The target is an HTH LytTR-type domain-containing protein from Bacteroidia.

Target sequence: MSTYNIYVPTEKGKMKIDCSQILYIESSLQFTRITFVNNENLELLLTMSETEHLLFNQGFFRFNNKYLVNLKYVEVVFPSDASKVVLENGKEIFVNHNKKEELFESLRQVYDLQELA

Starting nanobody sequence: QVQLVESGGGSVQAGGSLRLSCAASGNTSSLKTLGWFRQAPGKEREGVAALLTRLDRTYYADSVKGRFTVSLDNAKNTVYLQMNSLKPEDTALYYCAAVNAYYMKGGLLEEVYDYWGQGTQVTVSA

Predicted complex (target, then binder):
């Protein structure tokens, strides 16, 4: 997987972010927040939709209204009716049932792009 | 509710080949991650290979990459481990394992598996 950097506005100014270090993005009415693989976080002055656009084709998947997730860090997929994934840091995220097949296709694409060290 | 039975073990000289089989029975359609493990005398059991039944993904321990191949025959509910270029260090009791979730990165860790076979012995002489 290639390194990809984005520039994002924050309260502390524009910051350069290495997308490979992003674990997931969480959205609420009050914020859009990156959580990094080292468990630090950063609030963005962007909407989730704007953030999703910047990360287009970089292995991120929109699980639901709250979560945009870097599929590189999905460790477990439970394929029951209320499907969920578990991320590298243990976080559980539920996938909308109508997106389950799209999730599997996206996972396959990410593994095709990601060469294991 | 799932039973796994390994076969195909035996003795072989270094450089030789063996194919292990793991026949699954019971509620086999629920199995999502399938793995092969081995335990040498006096050692902890270690992951050798794993296969996701979807996503066409396989994983191998570094010590066996390029020599071992895991595969699945869905019609026979049988998982195979083709072992080529065998070394004395490959001598071990080999176990088949399975679980009902897709483990993207943890498929070589024994603690993720719920179902286990009894094992089949592989002995590689120098």

All structures and binding outcomes here are computer predictions, not measurements.

Round 1 changes the binder (numbered sequentially) by R to K at position 57, Y to W at 59 and K to M at 105. R57 rests on target Y111, which Y59 grazes, and K105 hydrogen-bonds to the backbone of target K72. Edited this way, the binder is predicted to bind less strongly. No reliable pose emerges to explain why, and the starting design remains the incumbent.

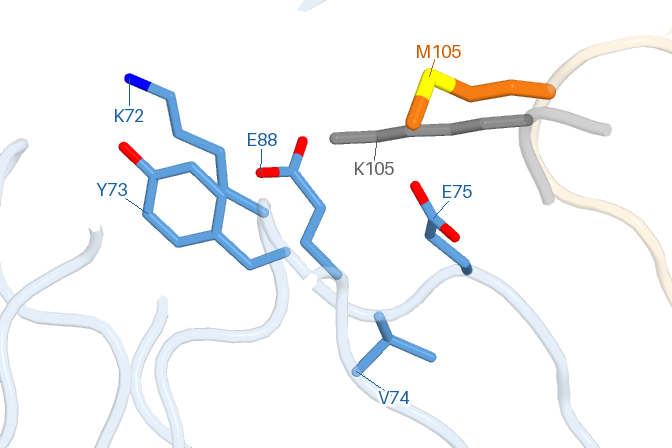
K to M at position 105 near target K72, E75 and E88, with the old side chain gray, the new orange and target residues blue. Throughout, dashed lines are the polar contacts of just the one model drawn; the text follows the consensus of the predictions, so the two can differ.

Round 2 tries R to D at position 54 and Y to W at 102. R54 forms a salt bridge with target E101 and touches F104, while Y102 lies against target V77, P79 and F104. Introduce these and predicted binding improves, so both carry forward. D54 makes a backbone hydrogen bond with target R108, and W102 keeps the tyrosine's contacts, including backbone pairing with V77. Its larger ring may cover this nonpolar patch better, though either change could be responsible.

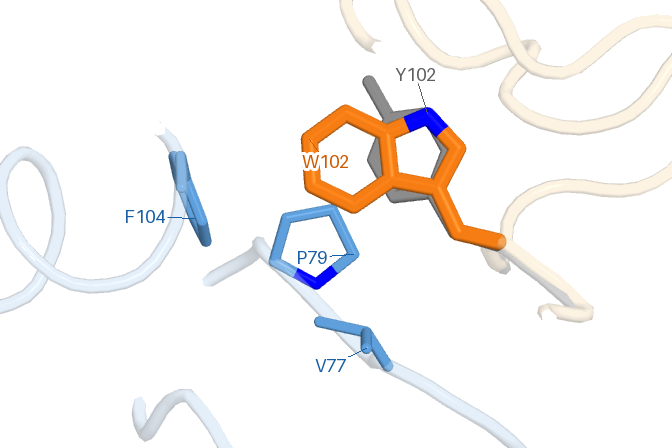
Y to W at position 102, with target V77, P79 and F104.

Round 3 combines K to L at position 32, L to Q at 55 and A to M at 101. K32 touches target P79, L55 brushes target F104 and R108, and A101 sits on target F78. The variant shows a large loss of predicted affinity. Without a trustworthy pose, the cause stays open.

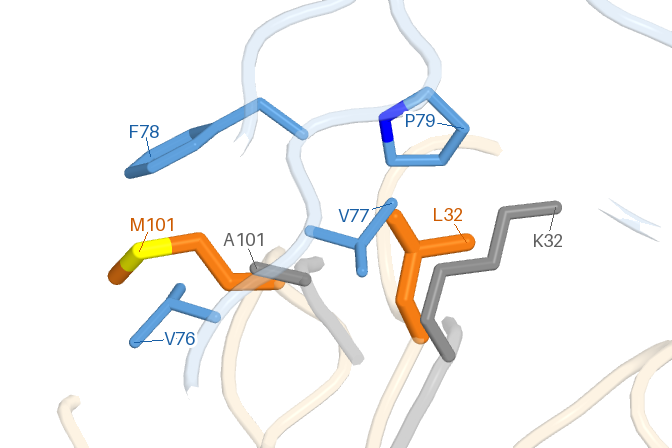
A to M at position 101 and K to L at 32, near target F78 and P79.

Round 4 makes L to N at position 55 and D to E at 56, both in CDR2. L55 skims target F104 and R108, and D56 has no stable contact. With these changes, the binder is expected to bind less strongly. The pose shifts, N55 grazes target D112 and L113, and binder D54 loses its hydrogen bond. Leucine may help position this loop.

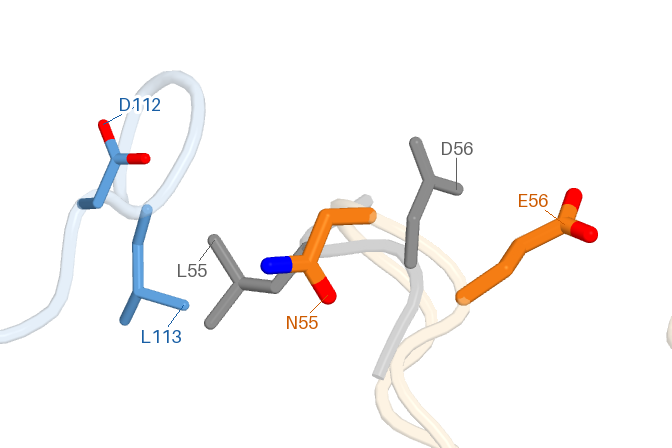
L to N at position 55 and D to E at 56 near target D112 and L113, with the old binder overlaid on the new pose.

Round 5 brings K to F at position 32 and Y to I at 59, where the old residues touch target P79 and Q114 respectively. What you get is better predicted binding and a new incumbent. F32 lies against target P79 and S80, I59 has no lasting contact, and binder K105 now reaches target Y111. Aromatic rings pack well on proline, which may contribute.

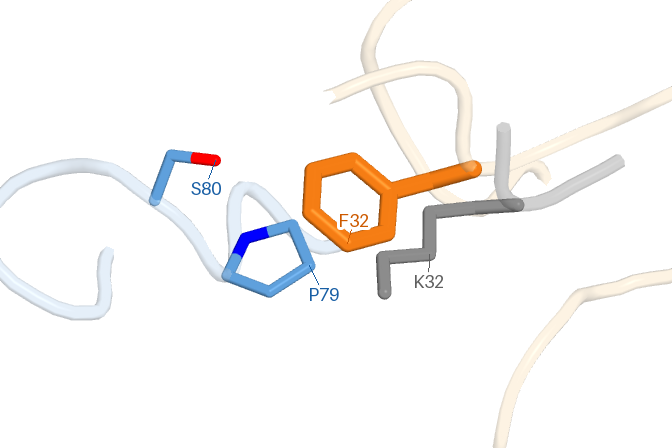
K to F at position 32, with target P79 and S80.

Round 6 tests S to T at position 30, R to W at 57 and Y to S at 103. S30 grazes target S80, R57 touches target Y111 and pairs with E115, and Y103 covers target V76. Predicted affinity falls sharply. W57 keeps both neighbours but cannot form the salt bridge, and S103 only brushes target E75. Uncovering the nonpolar V76 is a plausible cost.

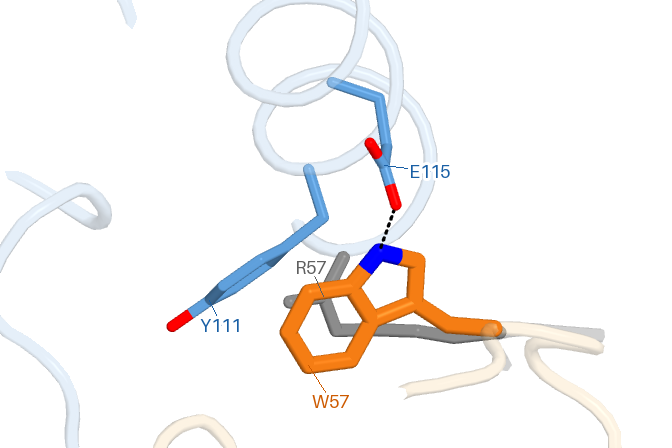
R to W at position 57, with target Y111 and E115.

Round 7 makes S to L at position 30, L to W at 55 and A to K at 101. S30 lightly touches target S80, while L55 and A101 rest on target R108 and F78 respectively. So edited, the binder is predicted to bind less strongly. L30 has no stable contact, but W55 adds target L107 and K101 adds target V76, so the contacts do not readily explain the decline.

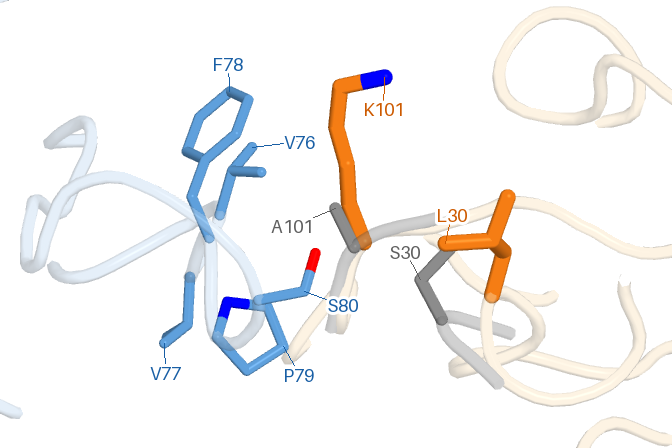
A to K at position 101 and S to L at 30, near target V76, F78 and S80.

Round 8 tries L to I at position 55, A to S at 101 and M to V at 104. L55 meets target R108 and A101 target F78. Binder M104 nestles among target V74, E75, V77 and Y111, pairing backbones with E75. Introduce these and predicted binding declines steeply. No dependable pose results, so the idea that valine is too short for this site remains a guess.

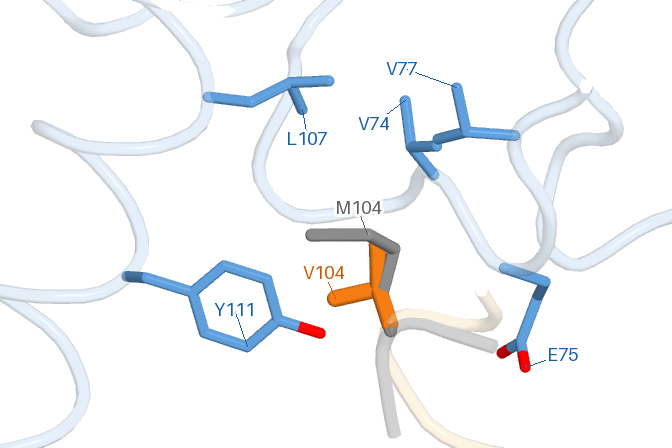
M to V at position 104, with target V74, E75, V77 and Y111.

Round 9 pairs R to I at position 57 with M to L at 104. R57 contacts target Y111 and E115, and M104 sits between the target's strand and Y111. The variant is at about parity in predicted affinity, and the incumbent stays. I57 keeps Y111, while binder L104 keeps the backbone pairing and touches target V74, L107 and Y111. The salt bridge to E115 seems dispensable, though new contacts elsewhere may compensate.

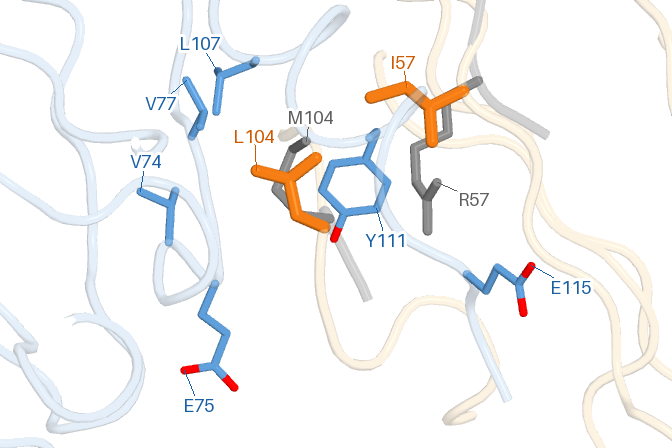
M to L at position 104 and R to I at 57, near target V74, L107, Y111 and E115.

Round 10 makes L to Q at position 55, which rests on target R108, and again M to L at 104, beside the target's strand. This binder is predicted to bind far less strongly. The pose shifts, Q55 has no stable partner, and binder D54 and R57 lose their contacts. Since round 9 tolerates leucine at 104, the polar glutamine is the likelier cause.

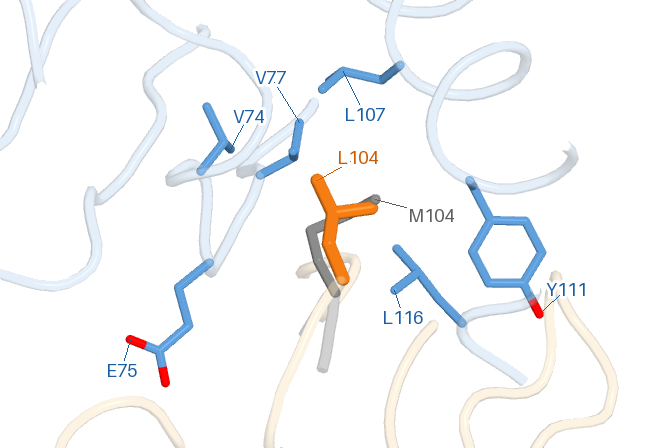
M to L at position 104, with target V74, E75 and V77.

Round 11 combines R to I at position 57, I to Y at 59 and K to H at 105. R57 contacts target Y111 and E115, and I59 has no steady partner. K105 bonds to target K72, pairs with E88 and touches Y111. Together the changes improve predicted binding, and all carry forward. I57 keeps target Y111, Y59 reaches target L116, and H105 hydrogen-bonds to target Y111 and the backbones of K72 and V74. The compact, polar ring and added packing may outweigh the lost salt bridges.

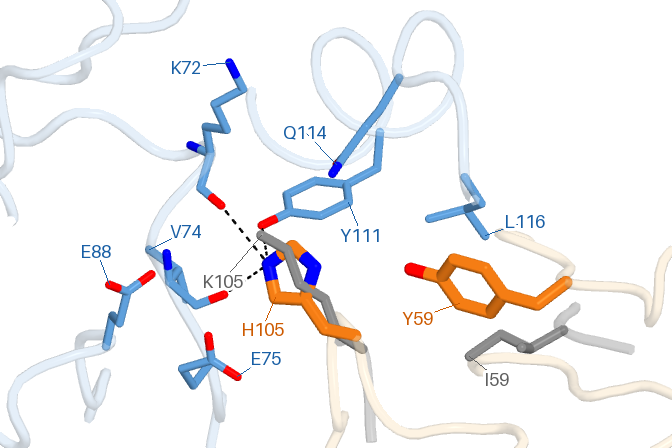
K to H at position 105 and I to Y at 59, near target K72, V74, Y111 and L116.

Round 12 tests T to A at position 28, which has no stable contact, and M to L at 104, which touches target V74, E75, V77, L107 and Y111. Predicted affinity is about level, so neither is kept. Binder L104 retains V74, Y111 and the backbone pairing, apparently enough to stand in for methionine.

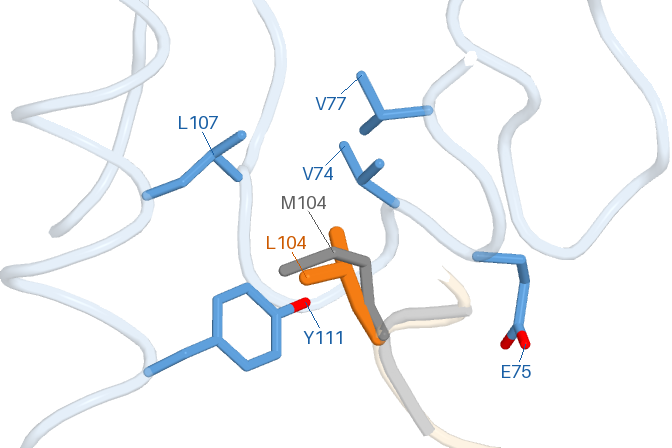
M to L at position 104, with target V74, L107 and Y111.

Round 13 makes D to Q at position 54 and L to R at 55. Both old residues form backbone hydrogen bonds with target R108, and L55 leans on target F104 and R108. Thus changed, the binder is expected to bind much less strongly. R55 gains a salt bridge with target E101, but Q54 loses contact, and binder M104 and H105 come off target Y111. The new charge pair probably cannot repay those losses.

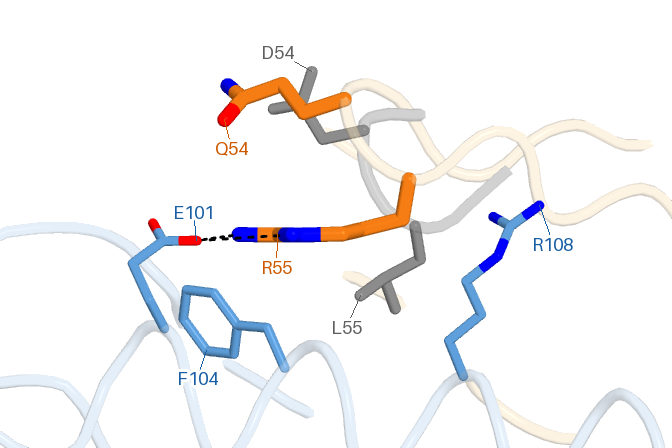
L to R at position 55 and D to Q at 54, with target E101, F104 and R108.

Round 14 tries Y to L at position 59 and Y to W at 103, where the tyrosines touch target L116 and V76 respectively. Introduce these and predicted binding hardly shifts, leaving the incumbent in place. L59 loses contact, while W103 covers target E75 and V76. Both changes may be harmless, or their effects may cancel.

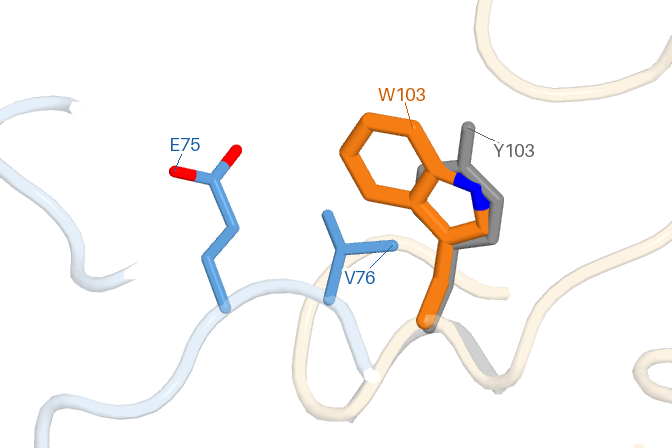
Y to W at position 103, with target E75 and V76.

Round 15 pairs L to I at position 55 with Y to S at 103. L55 lies on target F104 and R108, and Y103 on target V76. The variant loses predicted affinity. I55 only skims the leucine's partners and S103 just grazes target E75, suggesting that side-chain shape and size matter here.

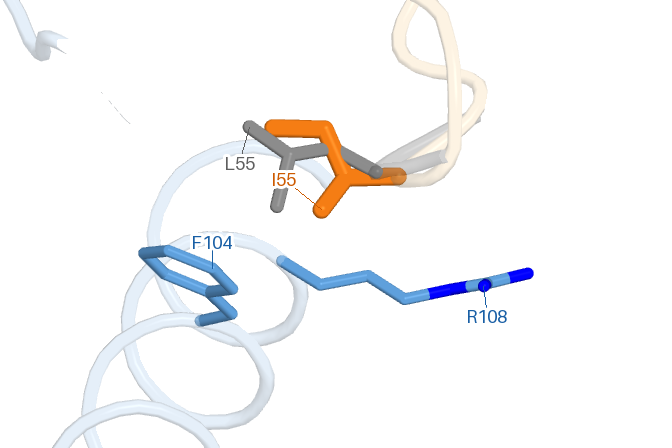
L to I at position 55, with target F104 and R108.

Round 16 makes F to V at position 32, W to Y at 102 and Y to V at 103. F32 touches target P79, W102 target V77, P79 and F104, and Y103 target V76. This binder is predicted to bind far less strongly. The pose shifts, and although V32 and Y102 keep the same partners, V103 leaves V76. Smaller side chains probably bury less nonpolar surface.

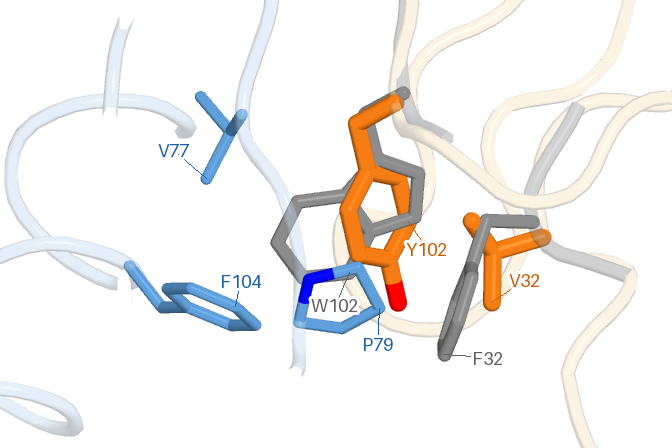
W to Y at position 102 and F to V at 32, with target V77, P79 and F104.

Round 17 tests Y to F at position 59 and Y to D at 103, replacing the residues on target L116 and V76. What you get is a large decline in predicted binding. F59 moves to target Y111, binder H105 stops packing there, and D103 merely brushes target E75. An acid beside that glutamate, in place of a ring on valine, is likely unfavorable.

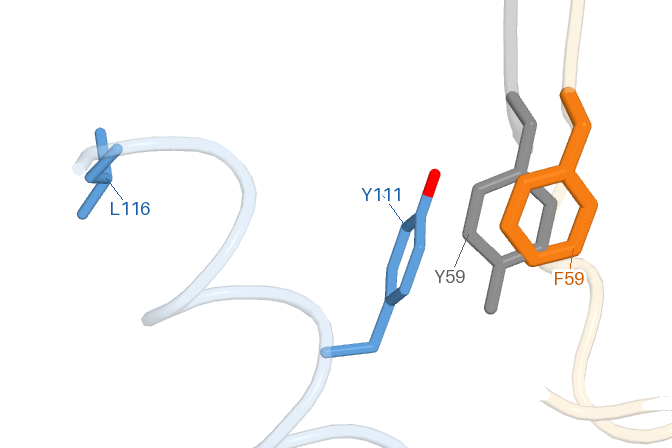
Y to F at position 59, with target Y111 and L116.

Round 18 combines L to Q at position 55 with W to V at 102. Both old residues touch target F104, with L55 also on target R108 and W102 on target V77 and P79. The variant suffers a large loss of predicted affinity. No reliable pose is found, though removing nonpolar bulk from both partners of F104 could explain it.

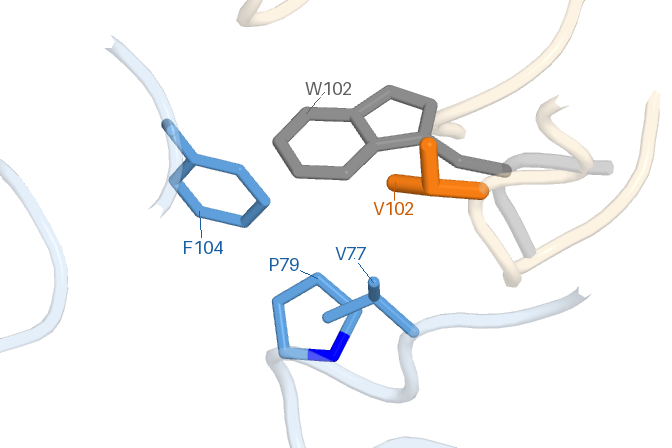
W to V at position 102, with target V77, P79 and F104.

The best design is the incumbent from round 11, predicted to bind far better than the start through a confidently modelled interface. It carries F32, D54, I57, W102 and H105, with position 59 back to tyrosine.

Final sequence: QVQLVESGGGSVQAGGSLRLSCAASGNTSSLFTLGWFRQAPGKEREGVAALLTDLDITYYADSVKGRFTVSLDNAKNTVYLQMNSLKPEDTALYYCAAVNAWYMHGGLLEEVYDYWGQGTQVTVSA

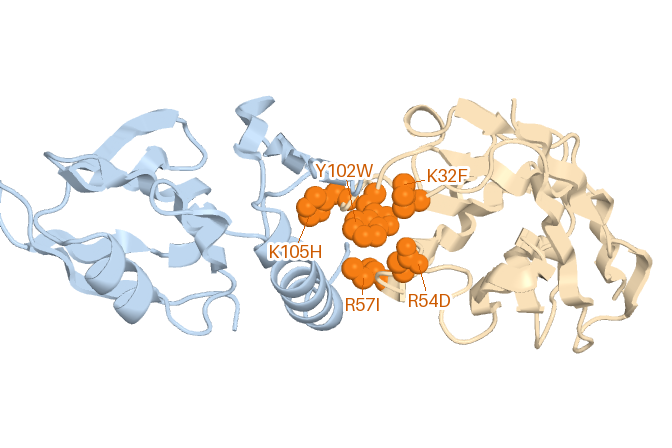
The final complex, with the target pale blue, the binder pale orange and side chains that differ from the start as orange spheres.

The predictions favor a CDR3 that pairs its backbone with target E75 and V77 and covers the surrounding nonpolar surface. That means alanine at binder position 101, tryptophan at 102, an aromatic ring at 103, methionine or leucine at 104, and a hydrogen-bonding histidine at 105. In the other loops they favor phenylalanine at 32 against target P79, aspartate at 54 and leucine at 55 along the helix bearing target F104 and R108, and a side chain such as isoleucine at 57 against target Y111.

They disfavor small or acidic residues at 103 and replacements for binder L55 or A101, and seem to reward close packing over salt bridges. Because every round alters several positions, each of these preferences is an inference from combined changes.